Researcher: The target is tubulin-specific chaperone A from Orbiliaceae: MPPPSPLKIRTSSVTRLIKEEQSYHKELASQKARLQRMEDNNEDVYEIKQQKKVVVDTEQMIPAVQQKLELAVEALELQLELIEEETDEKKAAVLAVEEAKKIYEGQPSSVGNSLFTEAA

The starting design is a 67-residue minibinder: PESEEEKERKARRTLRMLIIIVRALRKGGMSSAVKKEVREKLKRMLAAEDDPDLAELIQMVIEALEQ

In silico complex, binder last:
């Protein structure tokens, strides 16, 4: 069985990191909802403090994984610059790059979009 | 030894330099003398590189400069 191509390997790394980043967002939302229910129910103060720490720890993982994702995308983009053939693997790599950039770059105007409300 | 954060910073610097080289190569503005000089520097970087992923990318750029 032939080894996967370097392009496929780097594309898979980007895709994995995208899923990991999405997973942390889902976990964070779940942990925040749990914290809110604990506070609404006046649960034990020490249990609430522990849950607050879990939320903070999860929040810190998101920027860490986004930095790893950005690095993986830069490596993939370098490889794409050297490939002129239009293959299905190249198309998949380009799509993975585009999806990843939505995560860590956002639209350059995402802050500017917030400013739309100020222009009124 | 190096922290993971320091390794990531070094990797990013290396990748950005490789991208600049590849873009210059694609524009076709590099003389044979410049290509040789850049290849020599990249070979020294390759010899010192501990990260196999970066080493592979450095090697790919070296090969692209040999055309």

How does it sit?

Modeller: Its first and third helices lie against a helical face of the target. Binder L15, L18, I19, V22, L57, M60 and V61 cover a nonpolar strip formed by target L71, A75, L78 and L82. Alongside, binder R12, R16, R23 and R26 form salt bridges with target E70, E74 and E81, while binder E56 pairs with target R10. All structures and binding effects here are computed, so they are plausible estimates rather than measurements.

Researcher: Binder L18, in helix 1, rests against target L78. Does L18I cost us anything in binding?

Modeller: Yes, the predicted loss is large. The design has no reliable pose, so its contacts are unknown. Isoleucine branches closer to the backbone than leucine, which may spoil the fit.

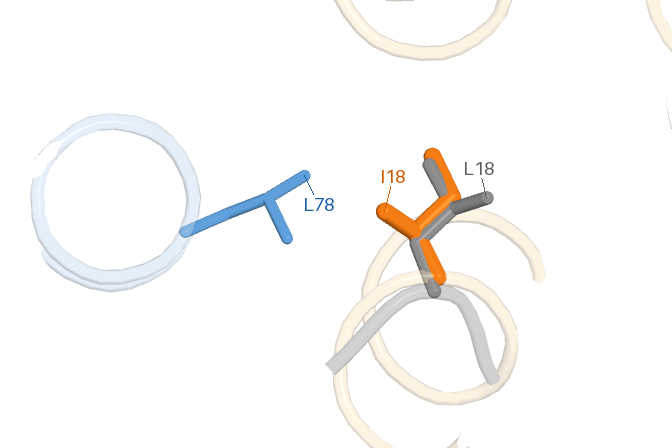
L18I overlaid on the earlier design's pose, with the old side chain gray, the new one orange and target L78 blue. The close-ups each come from a single predicted structure, whose polar contacts are dashed; the text counts only contacts that most of the models share.

Researcher: Binder I19 also touches target L78, and binder D53, in helix 3, grazes target R10. Is I19M+D53V likely to reinforce the interaction?

Modeller: No, it is predicted to stay much as it is. The longer methionine reaches target E77 and E81 as well as L78, while valine still only brushes R10. Either the extra reach adds little here or the edits offset each other.

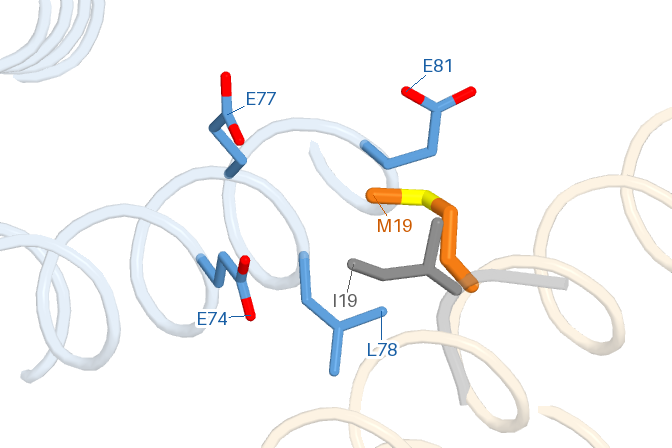
I19M with target E74, E77, L78 and E81.

Researcher: Binder R16, in helix 1, forms a salt bridge with target E74. Evaluate R16V: better binder, worse binder, or equivalent?

Modeller: A worse binder, as modelled, with no dependable pose. Valine cannot pair with glutamate and suits helices less well, and either could contribute.

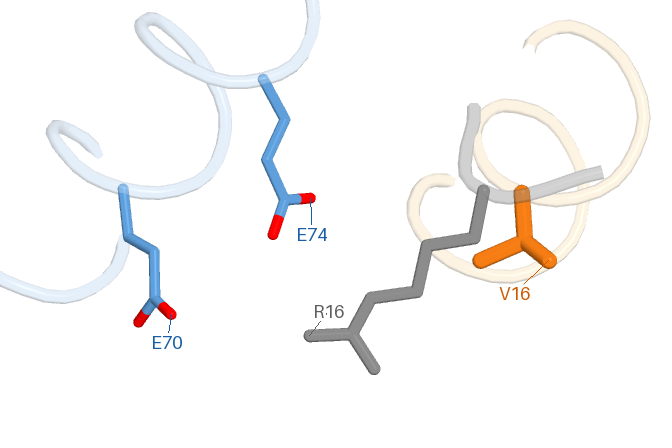
R16V with target E70 and E74.

Researcher: In helix 1, binder E8 leans on target L71, and binder R23 pairs with target E81. Does E8Q+R23K cost us any binding?

Modeller: No cost; predicted binding holds. Glutamine keeps the L71 contact, and lysine touches E81 without a salt bridge. That bridge seems dispensable in this combination.

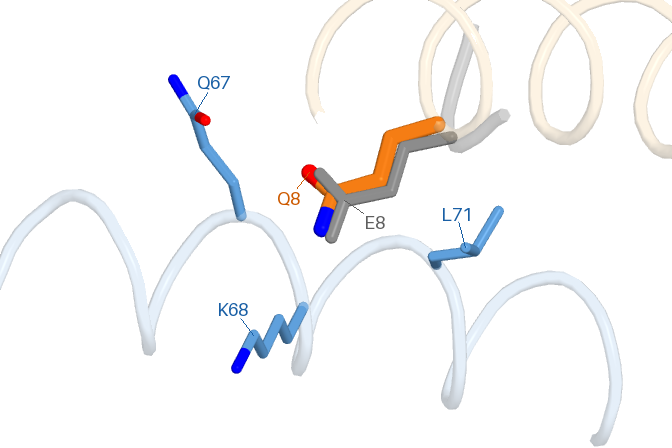
E8Q with target Q67, K68 and L71.

Researcher: Binder V22 nestles among target L78, E81 and L82, while binder D53 skims target R10. Is V22L+D53L likely to strengthen the interaction?

Modeller: No, it is predicted to undermine it, and the binder cannot be placed with confidence. Leucine may be too bulky for the valine's site, though the two edits are not separated.

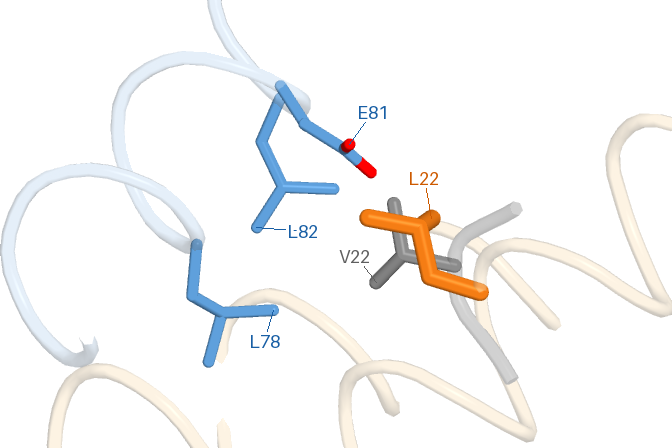
V22L with target L78, E81 and L82.

Researcher: Binder M60, in helix 3, lies against target Q79 and L82. Is M60Q better, worse, or equivalent?

Modeller: A better binder by prediction, and it replaces the starting design as the running best. The new glutamine hydrogen-bonds to target Q79. An amide probably suits this polar neighbour of the leucine strip better than methionine does.

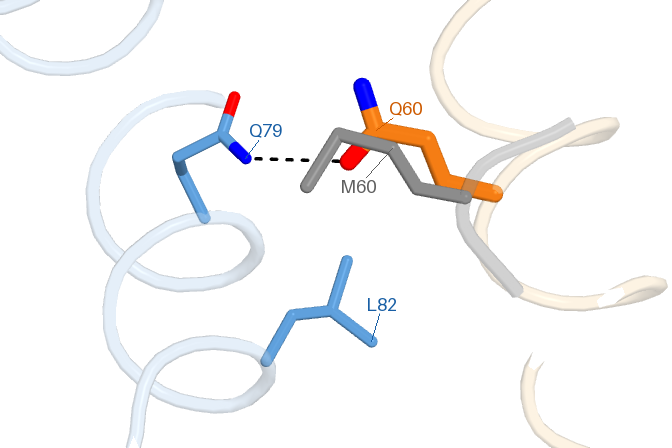
M60Q with target Q79 and L82.

Researcher: With M60Q carried forward, binder L18 still touches target L78. Does L18W cost us anything?

Modeller: Yes, modelled binding weakens. Tryptophan keeps the L78 contact, binder R16 gains packing against target E74, and binder I19 against target E77 and E81. Those gains do not explain the loss. Since isoleucine also fares badly, this position seems to need leucine's particular shape.

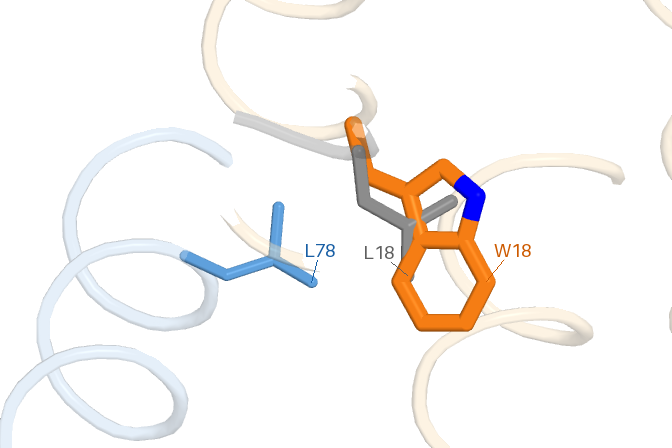
L18W with target L78.

Researcher: Binder I19 meets target L78. Binder R26, further along helix 1, makes a salt bridge with target E81 and a hydrogen bond to its backbone. Is I19M+R26K likely to reinforce the interaction?

Modeller: Yes, it is predicted to, and this becomes the running best. Methionine spreads across target E77, L78 and E81, while lysine preserves both interactions with E81. Broader packing may help, but I19M brought no gain alongside D53V, so neither edit can take the credit alone.

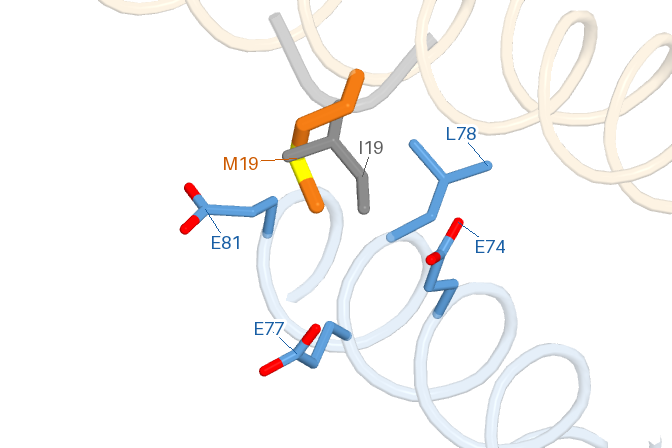
I19M with target E74, E77, L78 and E81.

Researcher: Binder K43, in helix 2, has no lasting contact with the target, and binder E56 pairs with target R10. How does K43S+E56D compare: better, worse, or equivalent?

Modeller: Better in the prediction, so both edits join the running best. Serine makes no steady contact either, and aspartate keeps the salt bridge. Binder Q60 and V61 gain contact with target L82, while target L71 gains binder L15 and loses binder R12. The shorter acid might draw helix 3 closer, but an indirect effect of K43S is also possible.

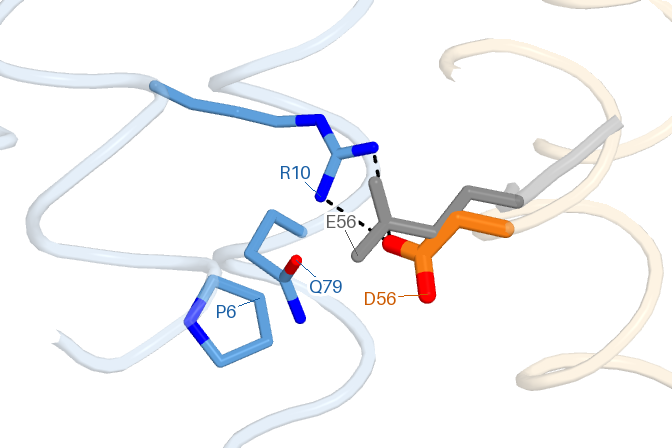
E56D with target P6, R10 and Q79.

Researcher: Binder L57, in helix 3, fits among target R10, A75, L78 and Q79. Is there a binding cost to L57S?

Modeller: Yes, a loss is predicted. Serine hydrogen-bonds to target R10 but gives up the leucine's packing. Binder D53 loses a salt bridge to R10, and binder Q60 and V61 leave target L82, although V61 gains target L78. A small polar side chain probably leaves this space underfilled.

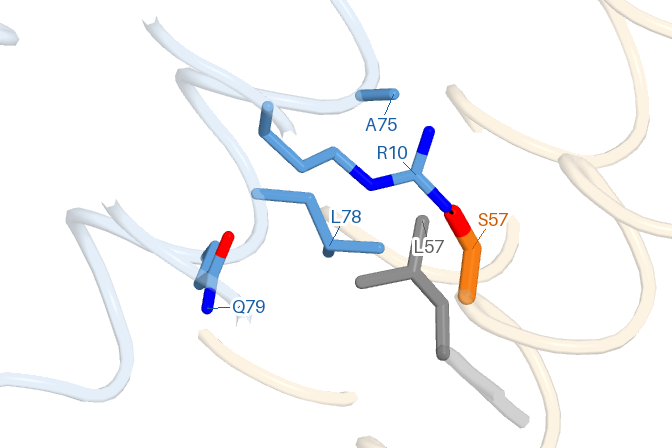
L57S with target R10, A75, L78 and Q79.

Researcher: Binder M19 covers target E77, L78 and E81, and binder K26 holds E81 by side chain and backbone. Is M19R+K26Y likely to reinforce binding?

Modeller: No, it is expected to weaken it. Arginine forms salt bridges with target E74, E77 and E81 and still touches L78, but tyrosine only grazes target E81 and L82, and binder R12 loses its bridge to E74. The new charge pairs may compete with existing ones and fail to replace the lysine's hold.

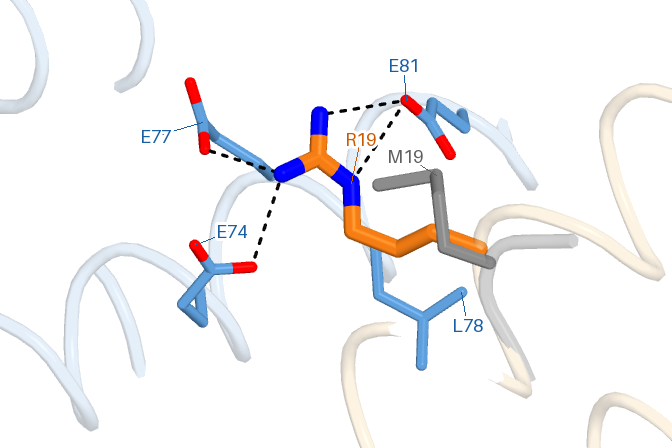
M19R with target E74, E77, L78 and E81.

Researcher: Binder E37, in helix 2, makes no consistent contact with the target. Evaluate E37A: better, worse, or equivalent?

Modeller: Equivalent, as computed. Alanine makes no such contact either, which probably explains the indifference. The running best is unchanged.

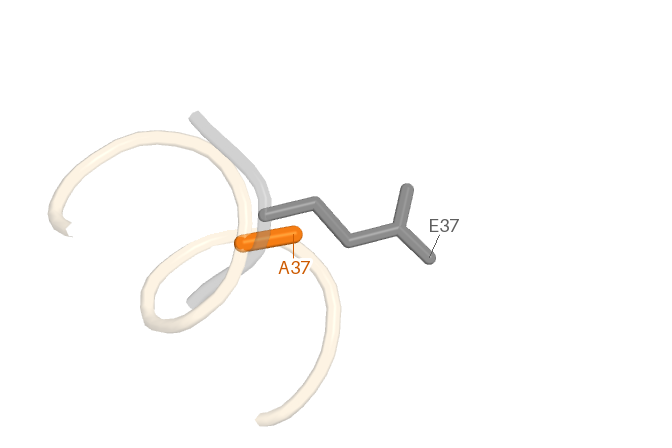
E37A, with no target residue near enough to draw.

Researcher: Binder Q60 hydrogen-bonds to target Q79 and rests on target L82. Does Q60Y cost us any binding?

Modeller: Yes, predicted binding drops. Tyrosine lies against both residues but lacks the hydrogen bond. Binder D53 and D56 both lose their salt bridges to target R10, and binder R12 replaces binder L15 against target L71. The bulky ring may shift helix 3 while giving up a useful polar link.

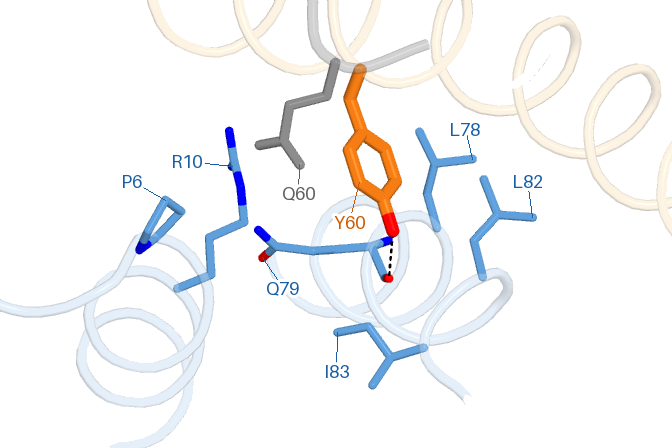
Q60Y with target P6, R10, L78, Q79, L82 and I83.

Researcher: Binder E8 now only brushes target Q67, K68 and L71, and binder M30 sits in a loop without steady target contact. Is E8Q+M30L likely to reinforce the interaction?

Modeller: No, it is predicted to leave it about the same. Glutamine settles against target L71, and the loop residue remains unengaged. Binder D53 loses its salt bridge to target R10, suggesting that this bridge is not essential. Neither edit is kept.

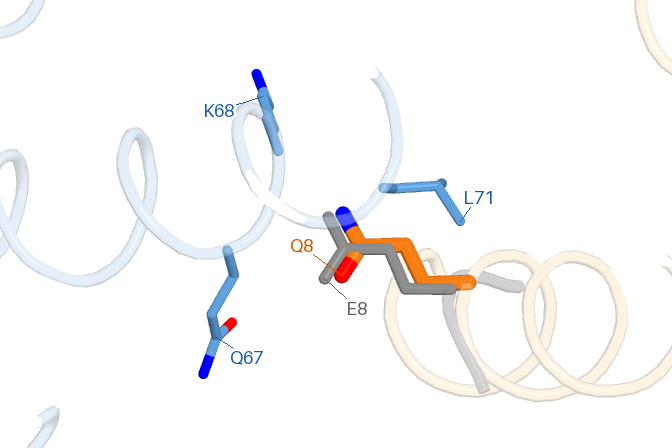
E8Q with target Q67, K68 and L71.

Researcher: In the running best, binder D53 engages target R10 through a backbone hydrogen bond and a salt bridge. Is D53E better, worse, or equivalent?

Modeller: Equivalent, as modelled, so aspartate stays. Glutamate makes both interactions too, perhaps because the flexible arginine can accommodate either length of acid.

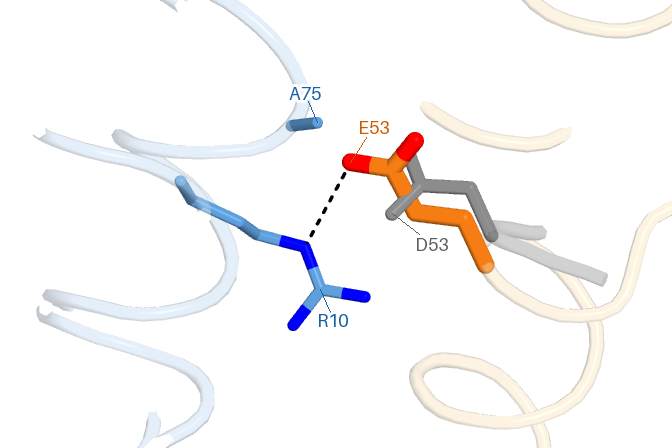
D53E with target R10 and A75.

Researcher: Binder E8 skims target Q67, K68 and L71, while binder L57 sits among target R10, A75, L78 and Q79. Does E8Q+L57F cost us anything?

Modeller: No cost; binding is expected to hold, and the running best stands. Glutamine stays at the fringe, while phenylalanine keeps the leucine's partners and adds target L82. Binder R12 gains packing against target E70, but binder L15 leaves target L71, and target R10 loses the backbone hydrogen bond with binder D53 and the salt bridge with binder D56. The added packing may balance those losses.

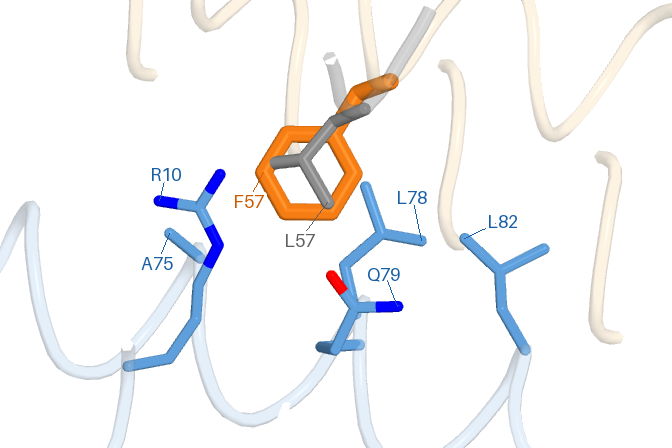
L57F with target R10, A75, L78, Q79 and L82.

Researcher: Binder L15, in helix 1, lies against target L71, E74 and A75, and binder D56 pairs with target R10. Is L15Y+D56E likely to strengthen the interaction?

Modeller: No, it is predicted to weaken it greatly. Both new side chains keep the old partners, and binder D53 loses its salt bridge to R10. That loss is tolerated elsewhere, so the contacts do not explain the size of the drop. Tyrosine may crowd the site, and undoing E56D may also contribute.

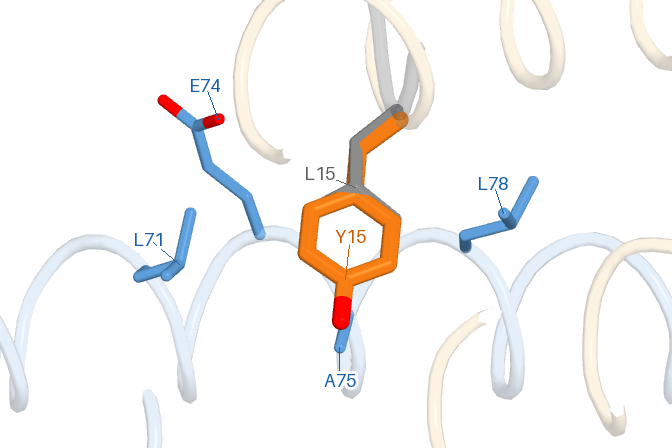
L15Y with target L71, E74, A75 and L78.

Researcher: Which design is best overall?

Modeller: The one carrying I19M+R26K+K43S+E56D+M60Q. It is predicted to be far better than the starting design, with a confidently modelled interface. Its sequence is: PESEEEKERKARRTLRMLMIIVRALKKGGMSSAVKKEVREKLSRMLAAEDDPDLADLIQQVIEALEQ

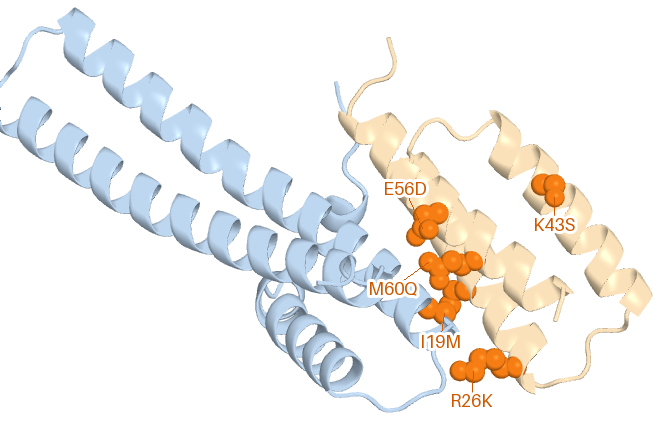
The final complex, with the target pale blue, the binder pale orange and the side chains that differ from the start as orange spheres.

Researcher: What does this target want from a binder?

Modeller: The predictions favor closely fitted nonpolar side chains over target L71, A75, L78 and L82. On the binder, that means leucine at 15 and 18, methionine at 19, valine at 22 and 61, and leucine or phenylalanine at 57. Around that core, they favor positive binder residues at 12, 16 and 26 facing target E70, E74 and E81, acids at binder 53 and 56 facing target R10, and glutamine at binder 60 to hydrogen-bond with target Q79. Either acid serves at 53, while the best design has aspartate at 56.

They disfavor isoleucine or tryptophan at binder 18, valine at 16, serine at 57 and tyrosine at 60. V22L+D53L, M19R+K26Y and L15Y+D56E are also predicted to do harm, though only as pairs. Extra contacts alone do not ensure better predicted binding, so a bulkier or more highly charged side chain is worth having only if it fits its neighbours.